Tuning a minibinder against archaeal ribosomal protein eL18

The target is eL18, a protein of the archaeal large ribosomal subunit. The site is a mostly helical surface where hydrophobic side chains sit among lysines and arginines.

Target sequence: MARKKRVNQALYDASIKLRILGKKGGGKIWTVLADMLLLPKRRRVCVNVLKINRETSPGETVAVAGKVLGNGSIDHPVTVSAYSFSSAARRKILDAGGRCISLEELAKENPKGSNIRVIR

Starting binder, 90 residues: MKRRYLRMMRRWLRVARREASSEEGGWPRDLAEYLEHDIRFVERADEEEARRIFRRVRRFLREIIDIFERDGDRSPDLARLRRLVDEPEQ

Here is the predicted structure of the unmutated complex.
């Protein structure tokens, strides 16, 4: 972890913060998501709203350890937590009645990480 | 100024290490490792880079402390870390 060169300091700091919050709150999901944030660039998670729409029901909460992009449509409210959102993705999620929040914000709301679907 | 940054960061590390010994494998160990790594970077840095690293790490710690305090954590070690982190750098 800290032994690696820090090519993207913001991403590394986000990952460490999430791991610390997860261990304090008792939710293993946060350490899993923290590790996923640090995957090599070619394996980093990038998810379009189409996949979120297909894999969720109204009112669900999803976590993406990476970027959410705006390809496709989403037609029901989902709380989407991610490292970053394209402007198109954010707009489409909000227009469908959902919510866009950071992984840190979700960890503060739900320290145990219950009832969160991880999408990759 | 670099010598003072290192002195301050080493004090932060001492608090994190003390917490880590009572909560093996918990979040204080992760914080201690983060600090250990950044201290090594400051040791090798010039004055301007050292200042930049120091201020980044201090901001990171303040964010963590802010979150824990808002969640009601009133532990003596968290309070001590807050005081050390908020000491002026001059």
């Amino acid at each position: 972890m800290a032994r690696k060169k820090r090519v993207n300091q913001a991403l590394y700091d986000a990952s460490i913060k999430l791991r610390i919050l997860g261990k304090k709150g008792g939710g293993k999901i946060w350490t899993v998501l923290a590790d996923m944030l640090l995957l090599p660039k070619r394996r980093r998670v990038c998810v379009n709203v189409l996949k979120i729409n297909r894999e969720t029901s109204p009112g669900e909460t999803v976590a993406v350890a990476g970027k959410v992009l705006g390809n496709g449509s989403i037609d029901h409210p989902v709380t989407v937590s991610a490292y970053s959102f394209s402007s198109a993705a954010r707009r489409k999620i909000l227009d469908a009645g959902g919510r866009c929040i950071s992984l840190e914000e979700l960890a503060k709301e739900n320290p145990k990480g219950s009832n969160i679907r991880v999408i990759r | 100024m670099k010598r003072r940054y290192l002195r301050m960061m080493r004090r932060w590390l001492r608090v994190a290490r003390r917490e880590a010994s009572s909560e093996e494998g918990g979040w204080p160990r992760d914080l201690a490792e983060y600090l250990e790594h950044d201290i090594r970077f400051v040791e090798r840095a010039d004055e301007e880079e050292a200042r930049r690293i120091f201020r980044r790490v201090r901001r990171f710690l303040r964010e963590i402390i802010d979150i824990f305090e808002r969640d009601g954590d009133r532990s003596p070690d968290l309070a001590r870390l807050r005081r050390l982190v908020d000491e002026p750098e001059q």

The binder faces the site with helices 2 and 3. All structures and binding outcomes here are computed, and none has been checked by experiment. Each variant changes the best binder so far, which I call the baseline.

1. H37Y/R56S. In helix 2, H37 touches target A2, R3 and R6, hydrogen bonding to A2 and R6; in helix 3, R56 lies against target Q9. Predicted affinity drops far below the baseline. The binder shifts, Y37 meets target Y12 instead, and S56 has no lasting contact. The lost hydrogen bonds may matter, though either change could be responsible.

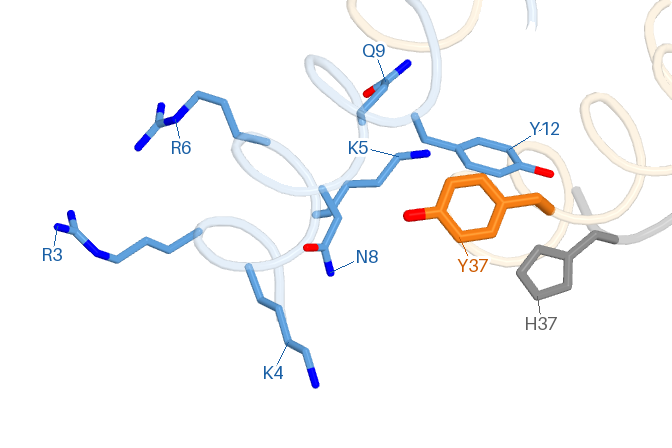
H37Y near target R3, R6, Q9 and Y12, with the old side chain gray, the new one orange and target residues blue. Throughout, dashed lines are the polar contacts of just the one model drawn; some don't hold up in repeat predictions, and the text doesn't count them.

2. E63D/I64L. In helix 3, E63 forms a salt bridge with target K17, and I64 touches target K17 and I20. This variant is predicted to be the stronger binder and becomes the baseline. D63 keeps the bridge, despite lying near target E104, while L64 also reaches target L21. Wider hydrophobic coverage is a plausible reason.

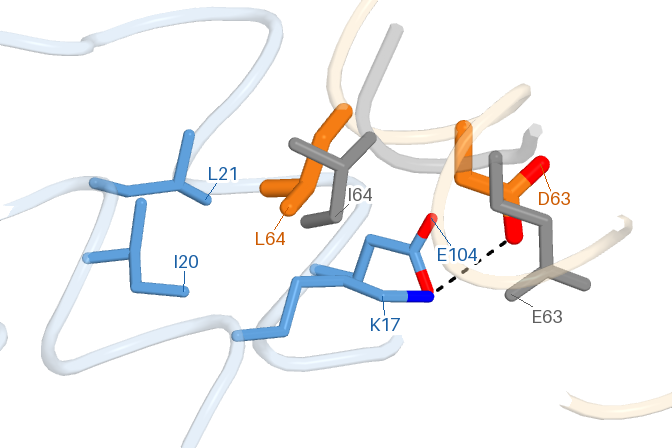
E63D/I64L with target K17, I20, L21 and E104.

3. D30N/R56Q. D30 in helix 2 pairs with target K23, and R56 in this baseline pairs with target D13. The changes are expected to lower affinity sharply. No reliable binding arrangement emerges, perhaps because neutral amides cannot replace two salt bridges.

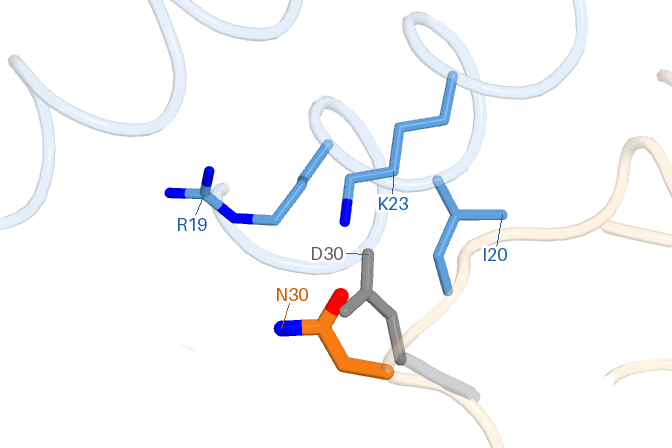
D30N, laid onto the earlier design's pose, with target R19, I20 and K23.

4. F60D/D63G. F60 in helix 3 spans target D13, I16, K17 and I20, while D63 pairs with that same lysine. The computed outcome is strongly negative. In a shifted pose, D60 takes over the salt bridge and G63 loses contact. A charge pair apparently cannot substitute for the ring's broad packing.

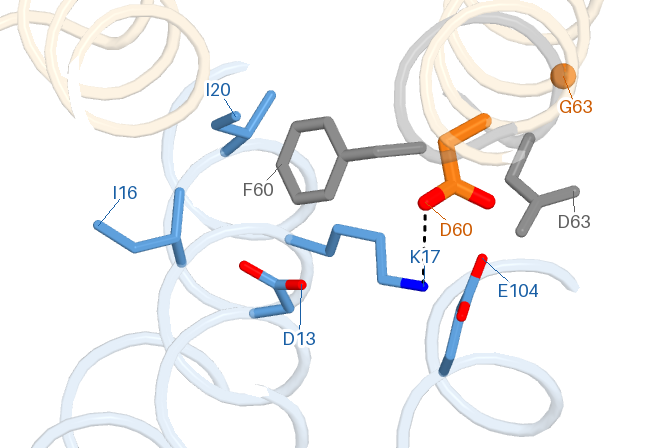
F60D/D63G with target D13, I16, K17, I20 and E104.

5. W27G/F60V. W27 in helix 2 rests on target I20, K23 and K24, and F60 covers the neighboring patch. Modelled association is heavily disfavored relative to the baseline. G27 only grazes the target, and V60 misses target I16 and I20. Removing both rings probably leaves this hydrophobic surface poorly covered.

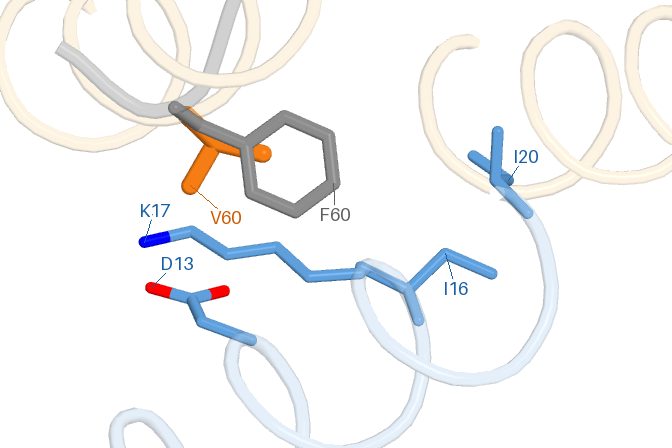
F60V with target D13, I16, K17 and I20.

6. D30P/F41W. D30 pairs with target K23, while F41, further along helix 2, touches target R3 and K4. Predicted binding is impaired. P30 contacts target R19, I20 and K23 without a salt bridge, and W41 keeps only target R3. The missing charge may hurt, and proline can also strain a helix.

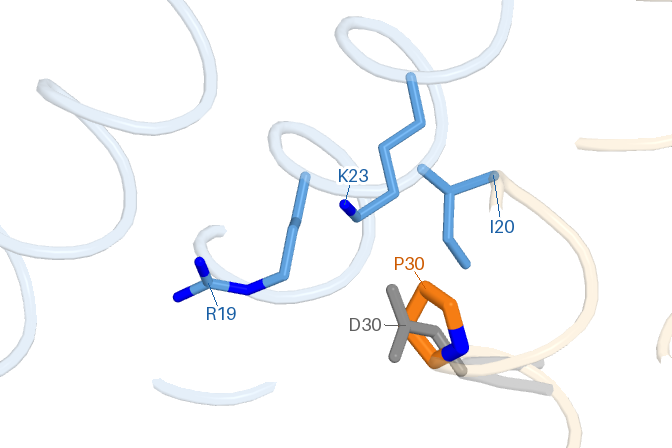
D30P with target R19, I20 and K23.

7. Y34H/F68L. Y34 in helix 2 sits against target Y12, D13 and I16, hydrogen bonding to the aspartate; F68 in helix 3 touches target K24. The pair greatly lowers predicted affinity. The binder cannot be placed with confidence, possibly because both helices lose packing at once.

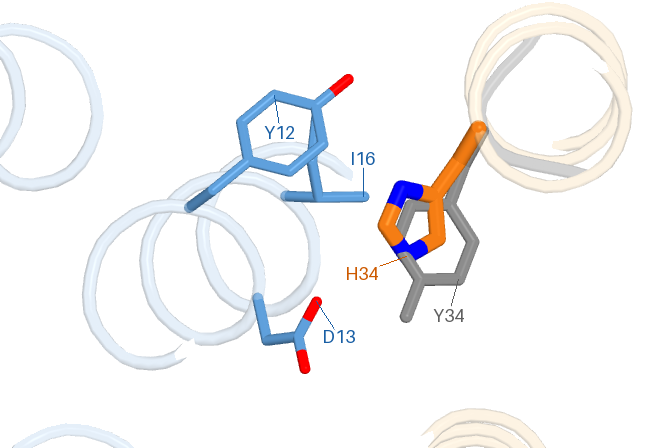
Y34H with target Y12, D13 and I16.

8. G25A/R40E. Loop residue G25 brushes target K23, and R40 in helix 2 has no stable partner on the target. The variant is predicted to bind about equally well, so the baseline stays. A25 makes the same light contact and E40 remains unengaged, which likely explains why a charge reversal is tolerated.

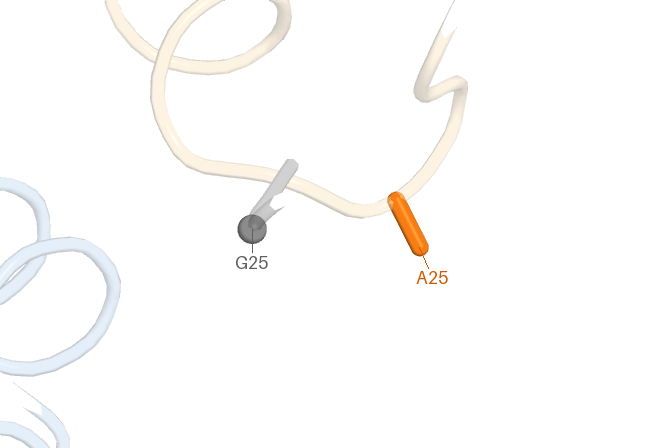
G25A, with the old binder laid onto the new pose and no target residue close enough to draw.

9. D30Y/I67M. D30 bridges to target K23, and I67 in helix 3 touches target L21 and K108. These changes are expected to lower affinity. Y30 lies against target R19 and K23, while M67 retains only target L21. The pose moves and binder Y34 loses its hydrogen bond, which may compound the loss of the salt bridge.

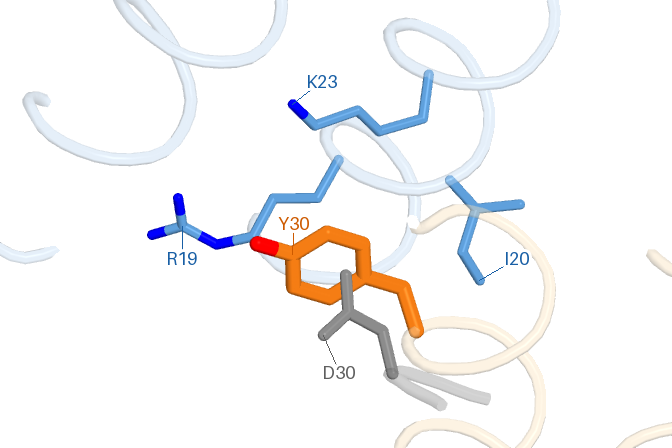
D30Y with target R19, I20 and K23.

10. Y34I/I67W. Y34 contacts target Y12, D13 and I16, and I67 contacts target L21 and K108. The computed result is far worse for binding. I34 holds only target I16, while W67 adds target K24. The larger ring seemingly cannot make up for the tyrosine's contacts, and may itself crowd binder L64, which loses target L21.

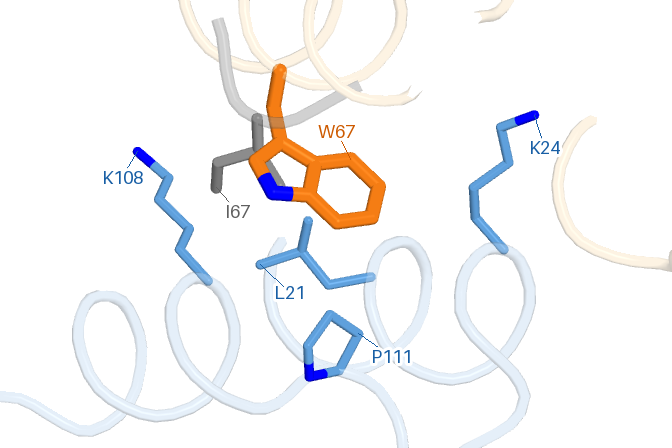
I67W with target L21, K24, K108 and P111.

11. G25S/Y34H. G25 skims target K23, and Y34 hydrogen bonds to target D13. Predicted association is disfavored relative to the baseline. S25 stays marginal, while H34 keeps target Y12 and I16 but loses D13, pointing to the hydrogen bond as a likely cost. The milder drop than in variant 7 suggests that F68L contributes there.

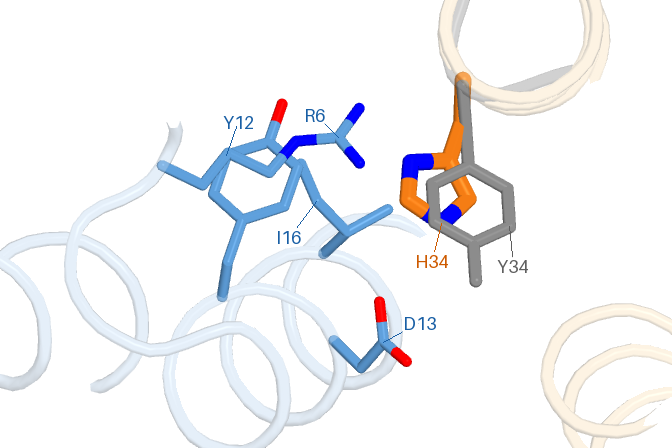
Y34H with target R6, Y12, D13 and I16.

12. D30F/R40A. D30 pairs with target K23, whereas R40 has no consistent contact. Modelled binding weakens. F30 rests on target R19 and K23, and A40 stays free. New salt bridges from binder D63 and D71 to target K108 and K112, respectively, apparently fail to offset the lost bridge and reduced packing elsewhere.

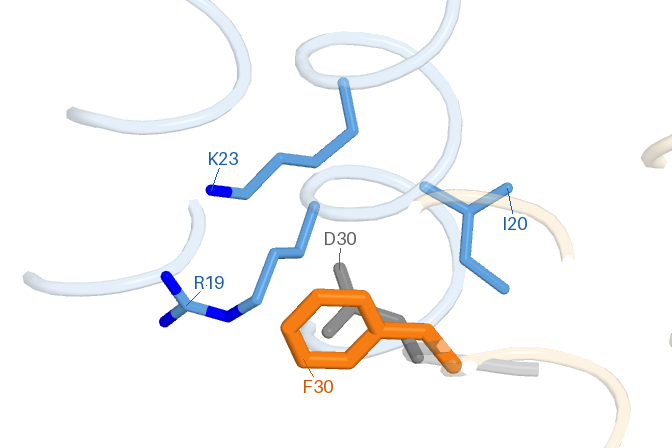
D30F with target R19, I20 and K23.

13. I67K/F68H. I67 touches target L21 and K108, and F68 touches target K24. Predicted affinity falls steeply from the baseline. No dependable pose results, so there are no contacts to inspect, but a new lysine among target lysines could be repelled.

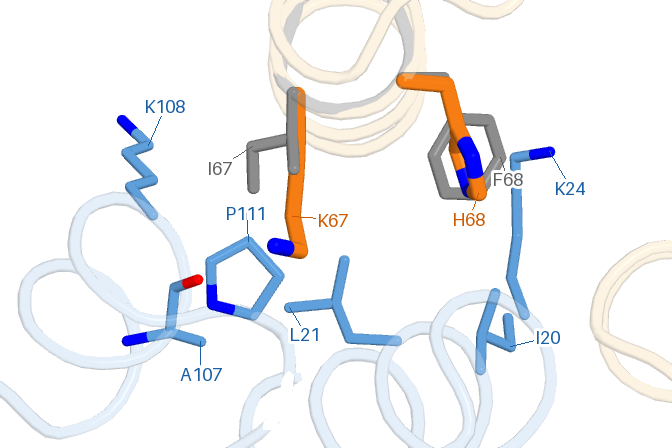
I67K/F68H, laid onto the earlier design's pose, with target I20, L21, K24 and K108.

14. G25A/L31F. G25 lightly touches target K23, and L31 in helix 2 meets target I20. This variant is predicted to be the weaker binder. A25 loses contact, while F31 still meets target I20. Since variant 8 tolerates G25A, the bulkier F31 is the likelier cause, although the contacts show no clear reason.

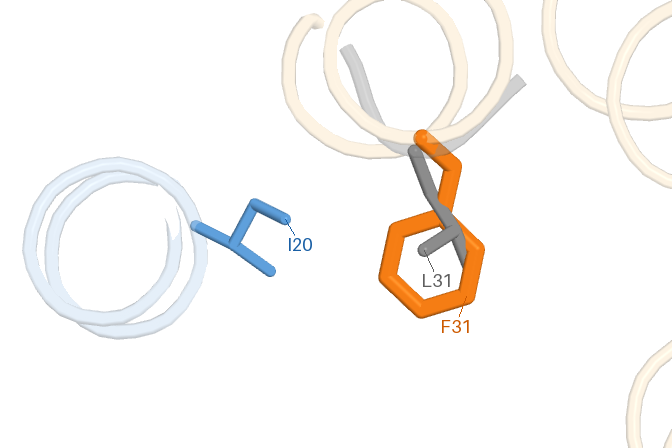
L31F with target I20.

15. L31M/R56Y. L31 sits on target I20, while R56 touches target Q9 and pairs with target D13. The changes are expected to cut affinity severely. M31 scarcely reaches its partner, and Y56 hydrogen bonds to target K17 instead. Looser packing and the missing salt bridge could both contribute.

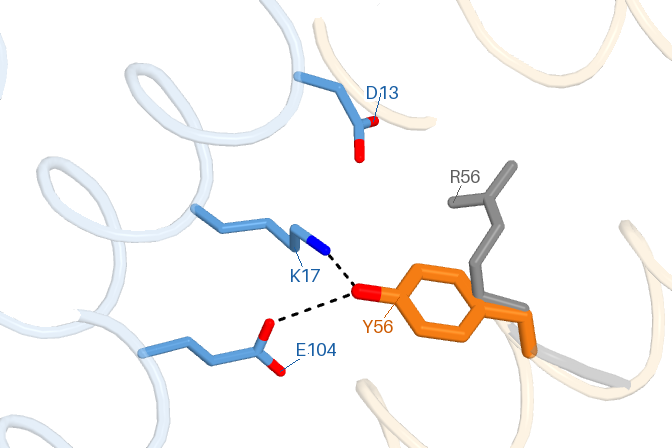
R56Y, with the old binder laid onto the new pose, near target D13, K17 and E104.

16. Y34A/D73R. Y34 covers target Y12, D13 and I16, and loop residue D73 forms a salt bridge with target K24. The computed effect on binding is strongly negative. No convincing complex is found. Alanine removes the ring and hydroxyl, and arginine presumably turns attraction to the lysine into repulsion.

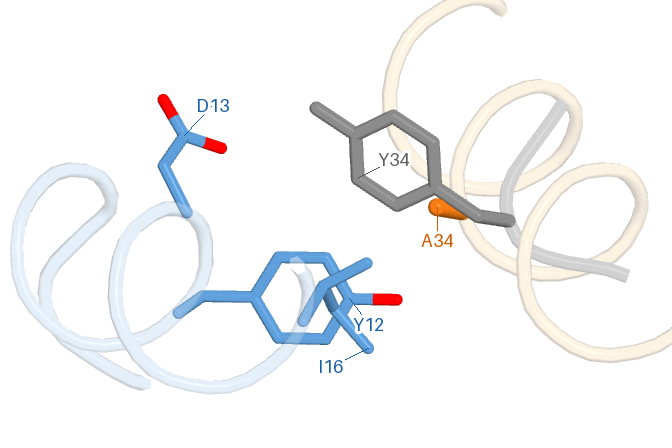
Y34A with target Y12, D13 and I16.

17. R14A/I67A. R14 in helix 1 makes no regular target contact, and I67 touches target L21 and K108. Predicted association is favored over the baseline, and both changes are kept. A14 stays off the interface, A67 retains target K108, and binder F68 regains contact with target I20. The smaller neighbor may let that ring settle, while removing an arginine could ease repulsion from a basic target; neither change is tested alone.

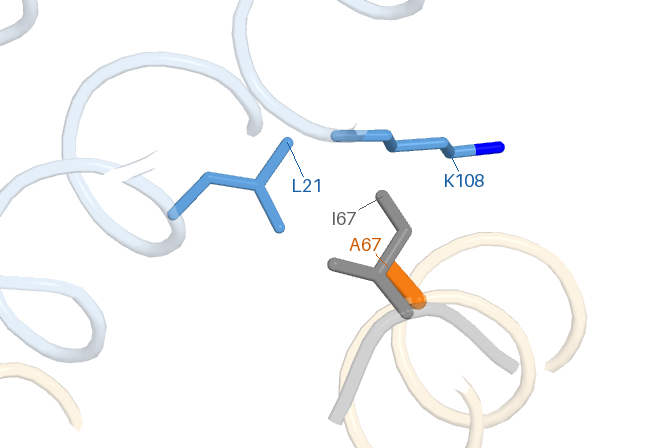
I67A with target L21 and K108.

The best design is variant 17, carrying R14A/E63D/I64L/I67A. It is predicted to bind far better than the start, with a confidently modelled interface.

Final sequence: MKRRYLRMMRRWLAVARREASSEEGGWPRDLAEYLEHDIRFVERADEEEARRIFRRVRRFLRDLIDAFERDGDRSPDLARLRRLVDEPEQ

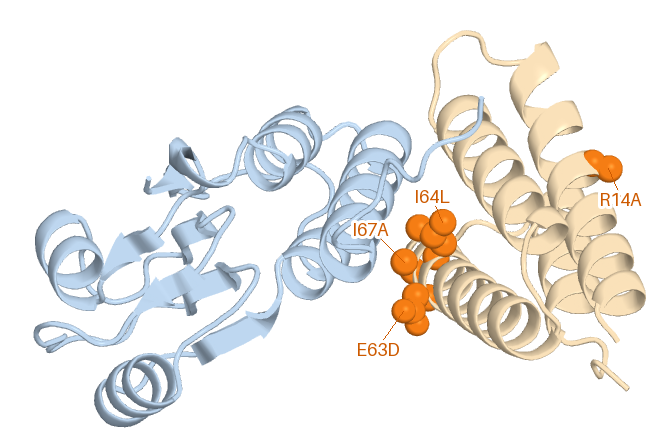
The final complex, with the target pale blue, the binder pale orange and the side chains changed by R14A/E63D/I64L/I67A as orange spheres.

Because the changes come in pairs, preferences at single positions are inferences. The predictions favor hydrophobic coverage of target I16, I20 and L21, using aromatics at binder positions 27, 60 and 68 and leucines at 31 and 64. Binder position 34 suits tyrosine, which both packs and hydrogen bonds to target D13, and position 67 does best with a small side chain.

Around that core, the favored design matches charges: binder D30, D63 and D73 meet target K23, K17 and K24, respectively, binder R56 meets target D13, and binder H37 and D38 engage target R6. The predictions argue against shrinking the core aromatics, neutralizing binder positions 30 or 56, adding bulk at 31 or 67, and placing positive charge at 67 or 73 beside the target's lysines.